# A minibinder against fluoroacetyl-CoA thioesterase

The starting design is a 63-residue minibinder that lies across strands and loops of a bacterial fluoroacetyl-CoA thioesterase, with its tail reaching a target helix.

Target sequence: MLEKGLTCQSRTVVAADNTAAEMGSGDLPVFATPAMVALMENAAMRAVAAALPAGSTTVGAEMNVTHIKPSGAGAEITATAVLAEVEGRKLTFNVGARDAEGMIGEGVHIRYIVDREKFMSKVK

Starting binder: QNEPNYPGVDGPRAEQIRILRRIMAEHRATPEIVAEILRRARAGETFNDLWDRMMEALGIIPF

Predicted starting complex, target first:
Amino acid sequence: MLEKGLTCQSRTVVAADNTAAEMGSGDLPVFATPAMVALMENAAMRAVAAALPAGSTTVGAEMNVTHIKPSGAGAEITATAVLAEVEGRKLTFNVGARDAEGMIGEGVHIRYIVDREKFMSKVK
Amino acid sequence: QNEPNYPGVDGPRAEQIRILRRIMAEHRATPEIVAEILRRARAGETFNDLWDRMMEALGIIPF
Repeated sequence: MLEKGLTCQSRTVVAADNTAAEMGSGDLPVFATPAMVALMENAAMRAVAAALPAGSTTVGAEMNVTHIKPSGAGAEITATAVLAEVEGRKLTFNVGARDAEGMIGEGVHIRYIVDREKFMSKVK
Repeated sequence: QNEPNYPGVDGPRAEQIRILRRIMAEHRATPEIVAEILRRARAGETFNDLWDRMMEALGIIPF
């Protein structure tokens, strides 16, 4: 059932392939902001996946977050997404990310429910 | 032609209109867009068709 409170966590470890230096989003070997965003999106996507009709998925439309703490190589990052609002096919998530020392980022993420085939038919 | 069962699809028309109005207000739809969506709702278009038309009119890319 697609309802407020659905939640999921996704985890990664800071390594070469997800640092700002490697991804090109900065020049320091710290956990990249776009990597944190991707982990949050993954948690949100997974939080609702089992509640969707067959043939449907969600696509991300907005990510409004802060990234307030750097994390170095070897840090374990956990992103959590919680479904906060359902308005027809518009889904609003509260998202957060933490390392072993505490919160590293938080904010709001918007996804829309779409039919897979219809969505892909409109992509050029 | 079985449509996916999204939130609001099976709700009463009044609740469907409330959802559509809320989305249109959040995205600052023009009075012309609001009037057209409501006209089509009165004409009996399905919630999913109304949703798709609203998204296209507002320029929101999740189709």

The structures and outcomes here all come from a prediction model, and none from the bench.

In the binder's opening loop, Pro4 and Tyr6 rest on target Pro53, and Pro7 on target Leu2, Val86 and Gly88. On helix 1, binder Arg22 and Glu26 form salt bridges to target Glu87 and Lys90, respectively. On helix 3, binder Trp51 covers the target's turn from Glu87 to Lys90, plus Tyr112, while binder Asp52 pairs with target Arg89 and Lys118. Binder Met55 and Ile60 also meet target Tyr112, and the tail ends with Phe63 against target Phe119.

Every change below is in the binder, and each design is compared with its parent, the best design up to that point.

## The target's turn and the binder's tail

Against the parent, Pro7 to Gln with Trp51 to Asp is predicted to be far worse. The model cannot place this binder with confidence. Both original rings lie against the target's turn, and both replacements are polar. Asp51 would also bring a negative charge near target Glu87, though either change could be responsible.

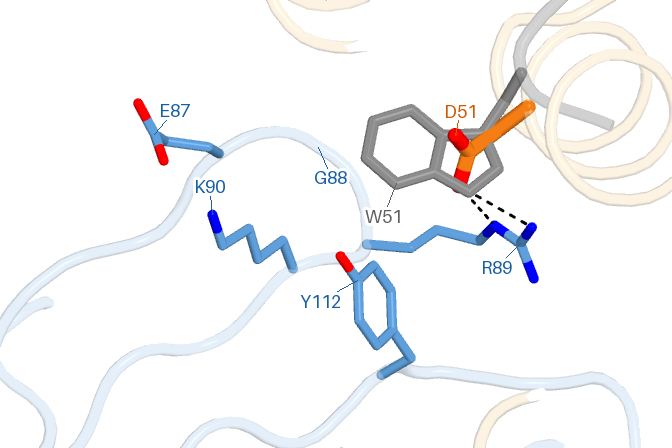
Trp51 to Asp beside target Glu87 to Lys90 and Tyr112, with the old side chain gray, the new one orange and target residues blue. Dashes in these pictures mark polar contacts in a single prediction; some don't hold up in repeat predictions, and the text doesn't count them.

Ile37 to Leu with Ile61 to Leu gives a large predicted improvement on the parent. Position 37, on helix 2, has no lasting target contact either way. In the tail, Ile61 only grazes target Phe119, whereas Leu61 settles on target Val59 and Tyr112. Leucine branches farther from the backbone, which may suit this hydrophobic patch, but its contribution is not isolated. Binder Ile19 also gains contact with target Glu87, and binder Asn48 a backbone hydrogen bond with target Arg89, while binder His27 loses its bond to target Lys90. This design becomes the parent.

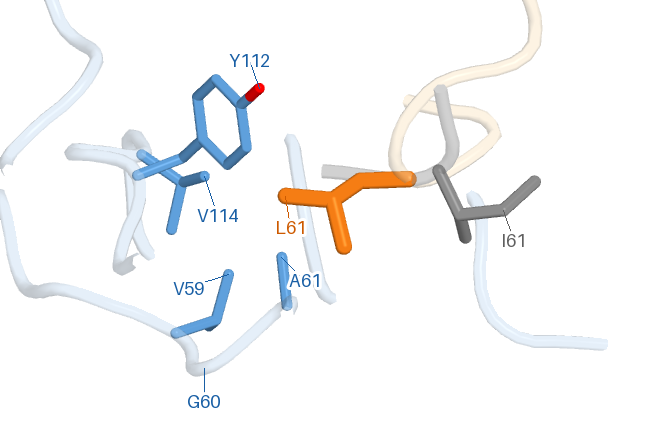
Ile61 to Leu near target Val59, Tyr112 and Val114.

With Ile60 to Phe and Phe63 to Ile, binding is expected to fall sharply. Phe60 still meets target Tyr112. Phe63 in this parent lies against target Phe119, Lys122 and Val123, but Ile63 makes just a backbone hydrogen bond with Lys122. The tail may need a broad ring to cover this helix.

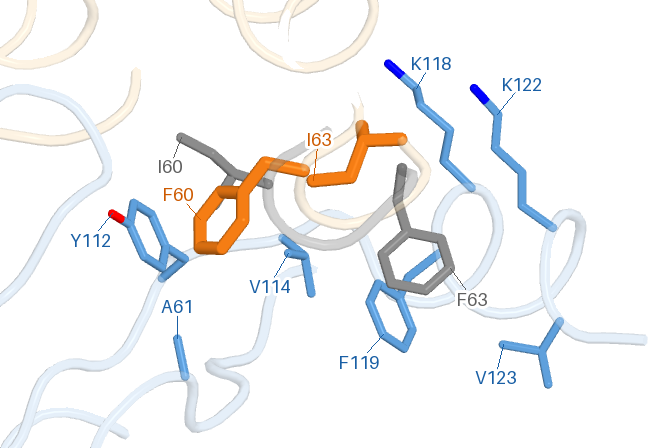
Phe63 to Ile and Ile60 to Phe, with target Tyr112, Phe119, Lys122 and Val123.

## The opening loop and the helices

The predicted effect of Asn5 to Asp with Gly11 to Leu is about neutral. Position 5 only brushes target Pro53, and position 11 stays clear of the target, which may explain the tolerance. Binder Phe63 loses contact with target Phe119 at no evident cost. The parent stays.

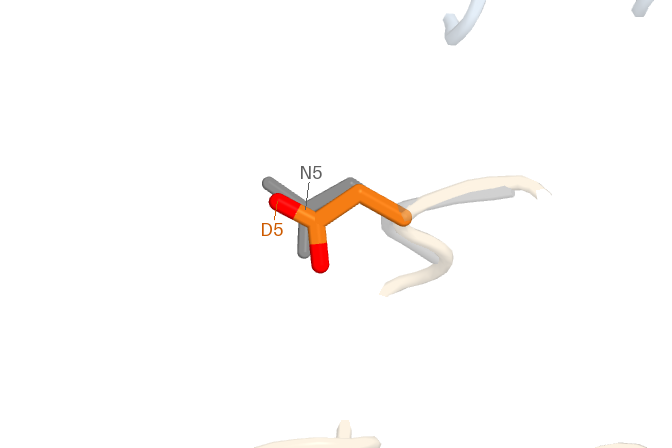
Asn5 to Asp, with no target residue near enough to draw.

Ile19 to His with Asn48 to Ser is modelled as far worse than the parent, and no reliable placement emerges. In the parent, Ile19 on helix 1 leans on target Glu87, and Asn48 on helix 3 has its backbone bond with target Arg89. A polar ring may fit poorly at 19, or the shorter serine may disturb the packing around 48.

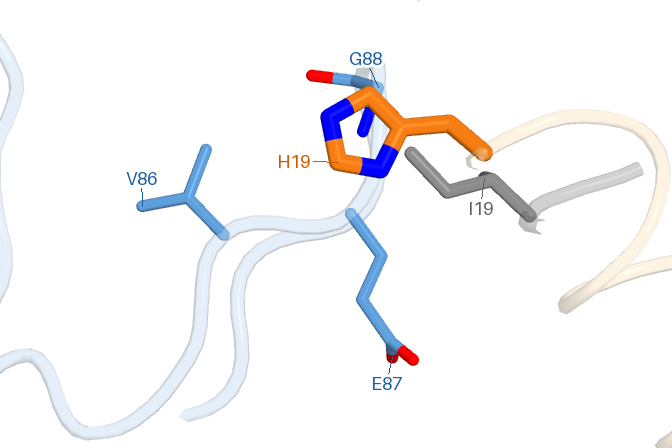
Ile19 to His beside target Val86, Glu87 and Gly88.

Tyr6 to Asn with Phe63 to Thr is a large predicted step back. Tyr6 lies against target Pro53, Arg89 and Ile113 and hydrogen-bonds to target Ser56. Asn6 instead meets target Leu2 and the backbone of Gly88, and binder Pro7 leaves its usual partners. Thr63 makes only a backbone bond with target Lys122. Losing an aromatic ring at each end probably lets the binder shift.

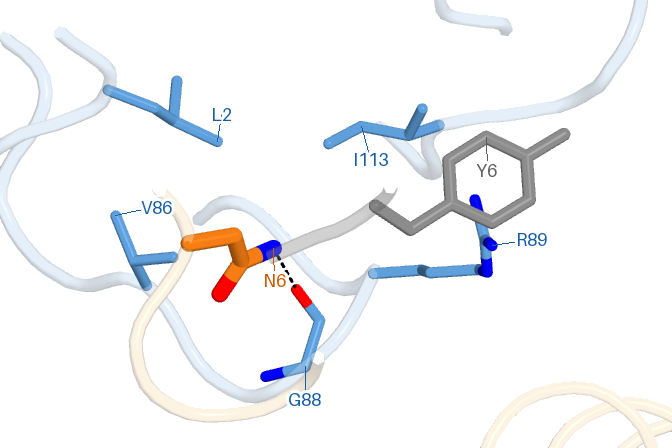
Tyr6 to Asn, with the old binder laid onto the new pose near target Leu2, Gly88, Arg89 and Ile113.

Once Ile19 becomes Leu and Phe47 becomes Tyr, binding is expected to drop steeply. Leu19 still touches target Glu87, but Tyr47 on helix 3 scarcely reaches target Gly88, where Phe47 rests. Binder Trp51 loses target Glu87 and Lys90, and a new salt bridge from binder Asp49 to target Lys118 does not compensate. Even small changes may unseat the packing around this turn.

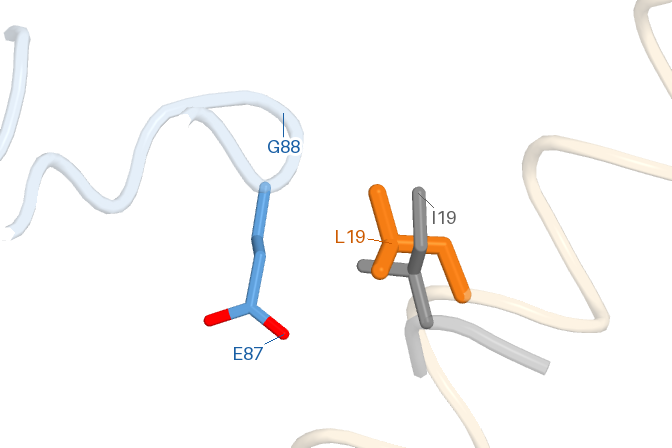
Ile19 to Leu beside target Glu87 and Gly88.

The computed effect of Arg22 to Lys with Pro62 to Ser is positive. Lys22 keeps the salt bridge to target Glu87 and also packs against it. Pro62 only skims target Lys122, and Ser62 has no persistent contact. Lysine may fit more closely, or serine may let the tail relax; the pairing leaves this open. Both changes pass into the new parent.

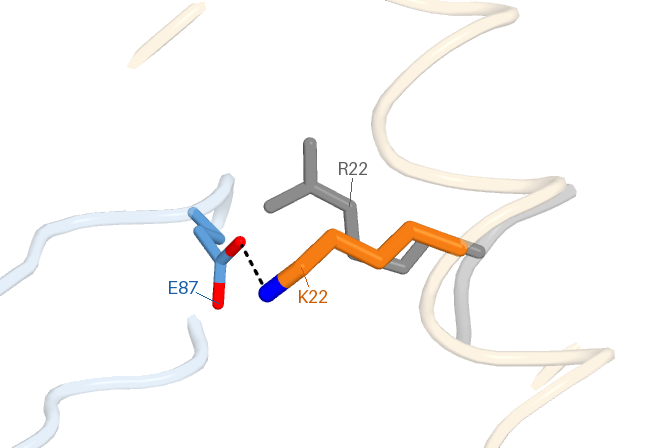
Arg22 to Lys beside target Glu87.

Compared with this parent, Ile19 to Tyr with Ile60 to Met is predicted to be far worse, and the binder's position becomes uncertain. The two isoleucines rest on target Glu87 and Tyr112, respectively. Tyrosine may crowd the turn, while flexible methionine may hold the tail less firmly.

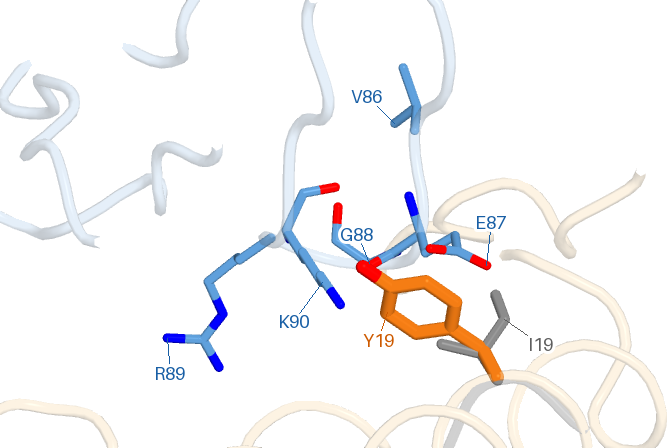
Ile19 to Tyr, laid onto the earlier design's pose beside target Val86 to Lys90.

## Around target Arg89 and Ile113

Asn48 to Tyr with Asp52 to Trp is a major predicted regression. Tyr48 lies against target Arg89 and Lys118, and Trp52 against target Val114. Gone are the backbone bond at 48 and Asp52's salt bridges to target Arg89 and Lys118, and binder Pro7 is displaced. Binder Asp10 now pairs with Arg89, but this positive patch seems better served by an acid on helix 3 than by bulky rings.

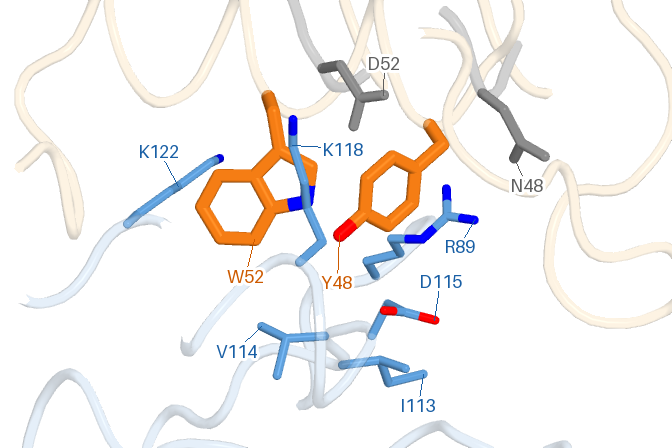
Asp52 to Trp and Asn48 to Tyr near target Arg89, Val114 and Lys118.

With Tyr6 to Phe and Phe63 to Leu, binding is expected to weaken greatly. Both new residues keep their predecessors' packing partners. Binder Pro7 loses target Gly88, and binder Asn48 its backbone bond with target Arg89, but the contacts do little to explain so large a drop.

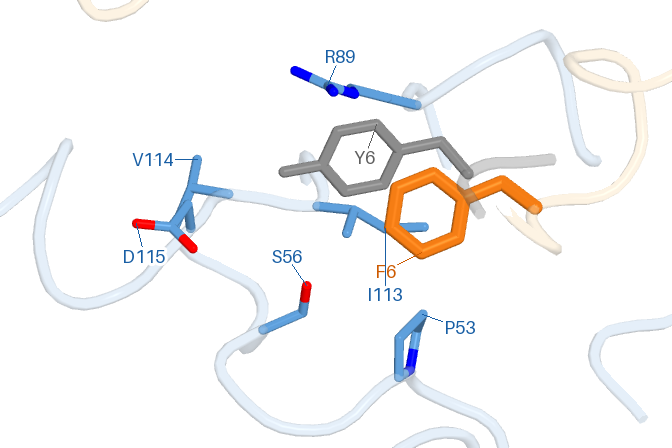
Tyr6 to Phe among target Pro53, Ser56, Arg89 and Ile113.

The modelled effect of Phe47 to Pro with Phe63 to Met is strongly negative. Pro47 gives up target Gly88, and Met63 finds no stable hold on the target helix. Binder Tyr6 slides from target Pro53 to Val114 and Asp115, suggesting that the binder shifts without these two rings.

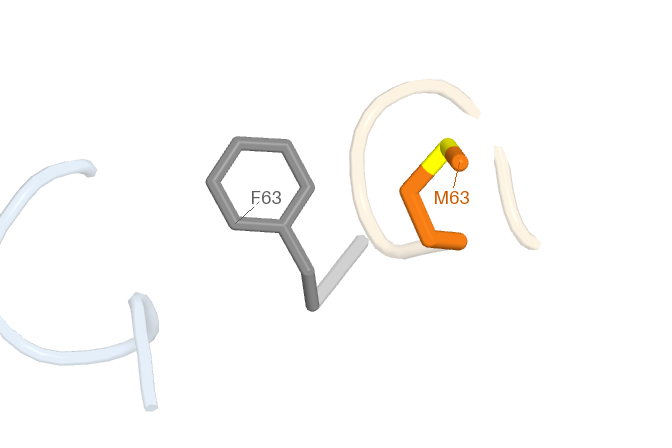
Phe63 to Met, with the old binder laid onto the new pose and no target residue near enough to draw.

Asn5 to His with Ile19 to Lys is computed to be far worse than the parent. His5 remains at the fringe of target Pro53. Lys19 leaves target Glu87, despite their opposite charges, and only grazes Gly88, while binder Pro7 loses target Val86, Gly88 and Ile113. Position 19 is the likelier cause, since position 5 has already tolerated one change.

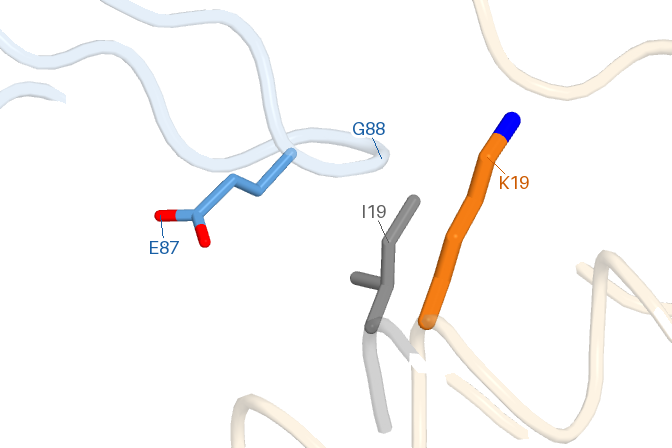
Ile19 to Lys near target Glu87 and Gly88.

Tyr6 to Trp with Met55 to Tyr is a large predicted setback. Trp6 adds packing on target Ser56. Tyr55 keeps target Tyr112, reaches Arg89 and hydrogen-bonds to the backbone of Ile113. Yet binder Pro7, Trp51 and Phe63 lose target Val86, Lys90 and Lys122, respectively. The larger rings may gain local contacts by pushing other parts out of place.

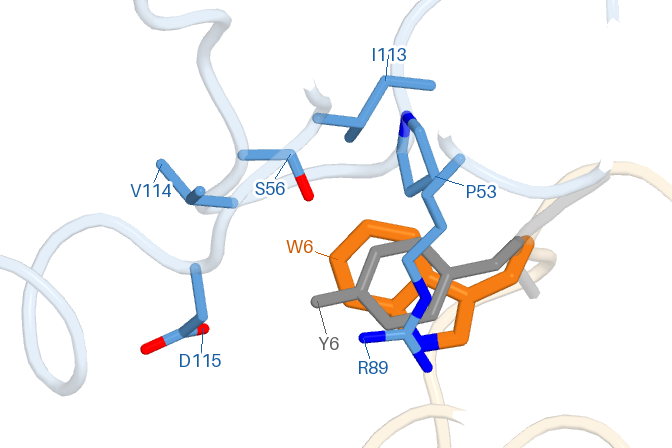
Tyr6 to Trp among target Pro53, Ser56, Arg89 and Ile113.

## Target Lys90, Tyr112 and their surroundings

Once Pro7 becomes Glu and Ile23 becomes Met, binding is expected to decline markedly. Met23 on helix 1 still rests on target Lys90, but Glu7 retains none of proline's contacts with target Leu2, Val86, Gly88 and Ile113. A flexible, charged residue is probably a poor match for this nonpolar site.

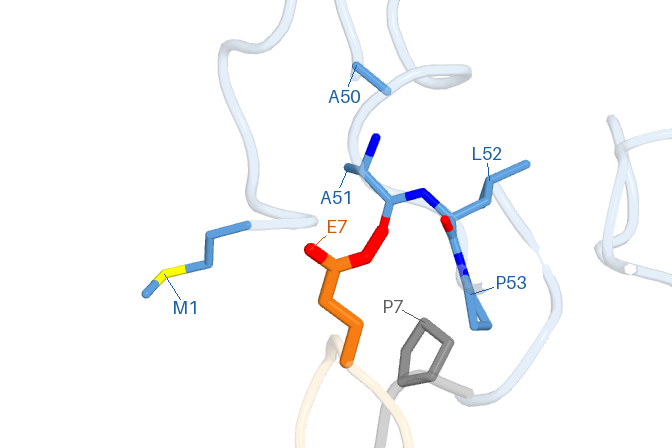
Pro7 to Glu, with the old binder laid onto the new pose near target Met1 and Ala50 to Pro53.

The predicted effect of Ile19 to His with Leu61 to Met is strongly negative, and the model settles on no trustworthy arrangement. Leu61's fit on target Val59 and Tyr112 may matter, but both designs containing His19 fail to dock confidently, so methionine cannot be singled out.

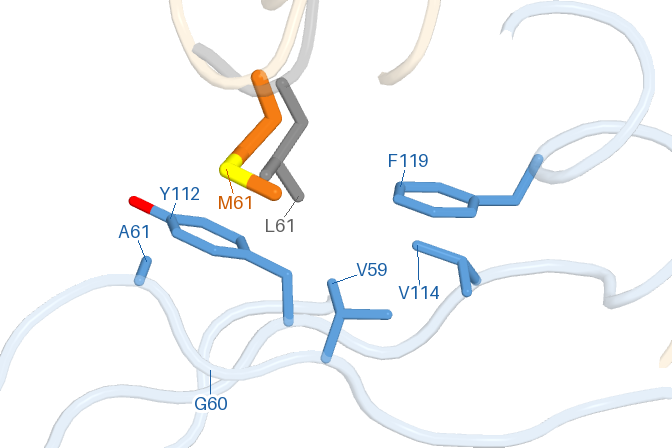
Leu61 to Met near target Val59, Tyr112 and Phe119.

Relative to the parent, Glu26 to Ala with Leu61 to Ile is predicted to be far worse. Ala26 removes a possible repulsion with target Glu87, but also the salt bridge to target Lys90. Ile61 keeps target Val59 and Tyr112 and adds Phe119, while binder Pro7 and Asn48 lose contacts. The result fits a preference for leucine at 61, though the missing salt bridge could also explain it.

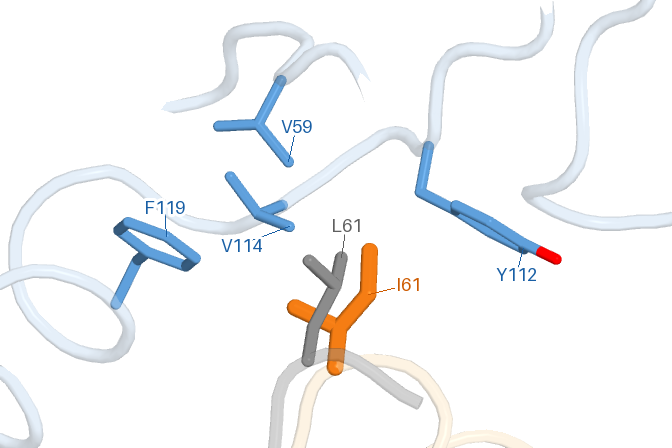
Leu61 to Ile near target Val59, Tyr112 and Phe119.

Ile23 to Met with Ile60 to Ala is a steep predicted regression, with no dependable model of the complex. Met23 has already proved able to reach target Lys90, so suspicion leans toward alanine, which is probably too short to cover target Tyr112 as Ile60 does.

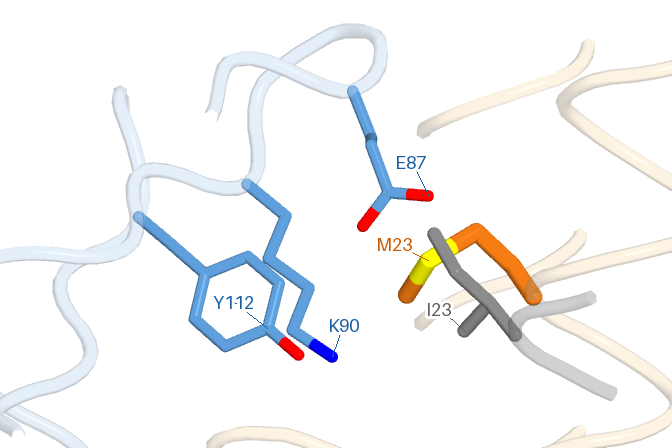
Ile23 to Met near target Glu87, Lys90 and Tyr112.

With Asn48 to Met and Phe63 to His, binding is expected to decrease substantially. Met48 touches target Arg89 without the backbone bond, and His63 lets go of target Phe119, Lys122 and Val123. Binder Tyr6 and Pro7 also change partners. Histidine's ring may be too small and polar for the target helix.

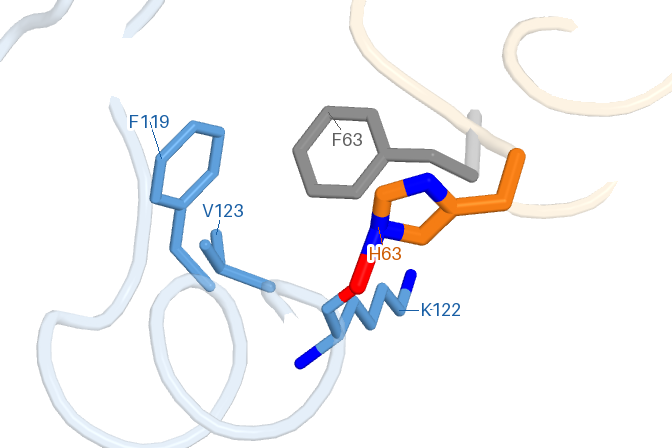
Phe63 to His near target Phe119, Lys122 and Val123.

## What this target wants from a binder

The best design carries Lys22, Leu37, Leu61 and Ser62. It has a confidently modelled interface and is predicted to bind far better than the start.

Final binder: QNEPNYPGVDGPRAEQIRILRKIMAEHRATPEIVAELLRRARAGETFNDLWDRMMEALGILSF

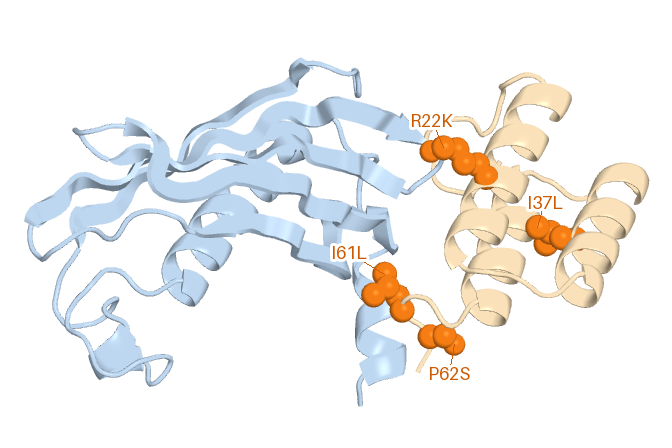
The final complex, with the target pale blue, the binder pale orange and side chains that differ from the start as orange spheres.

Because changes always come in pairs, each preference is an inference. The predictions favor hydrophobic cover for the target's turn from binder Pro7, Ile19, Phe47 and Trp51, with Tyr6 against target Pro53, Arg89 and Ile113. They favor aliphatic side chains around target Tyr112, supplied by binder Met55, Ile60 and Leu61, and phenylalanine at binder position 63 against the target helix.

They also favor matched charges: binder Lys22 for target Glu87, binder Glu26 for target Lys90, and binder Asp52 for target Arg89 and Lys118. Nearby, binder Ile23 rests on target Lys90, and binder Asn48 keeps a backbone bond with target Arg89.

The predictions argue against polar replacements at the hydrophobic contacts and against extra bulk around target Arg89. Even conservative swaps at binder positions 6, 19, 47 and 63 appear only in designs predicted to be far worse, whereas peripheral positions 5 and 11 tolerate change.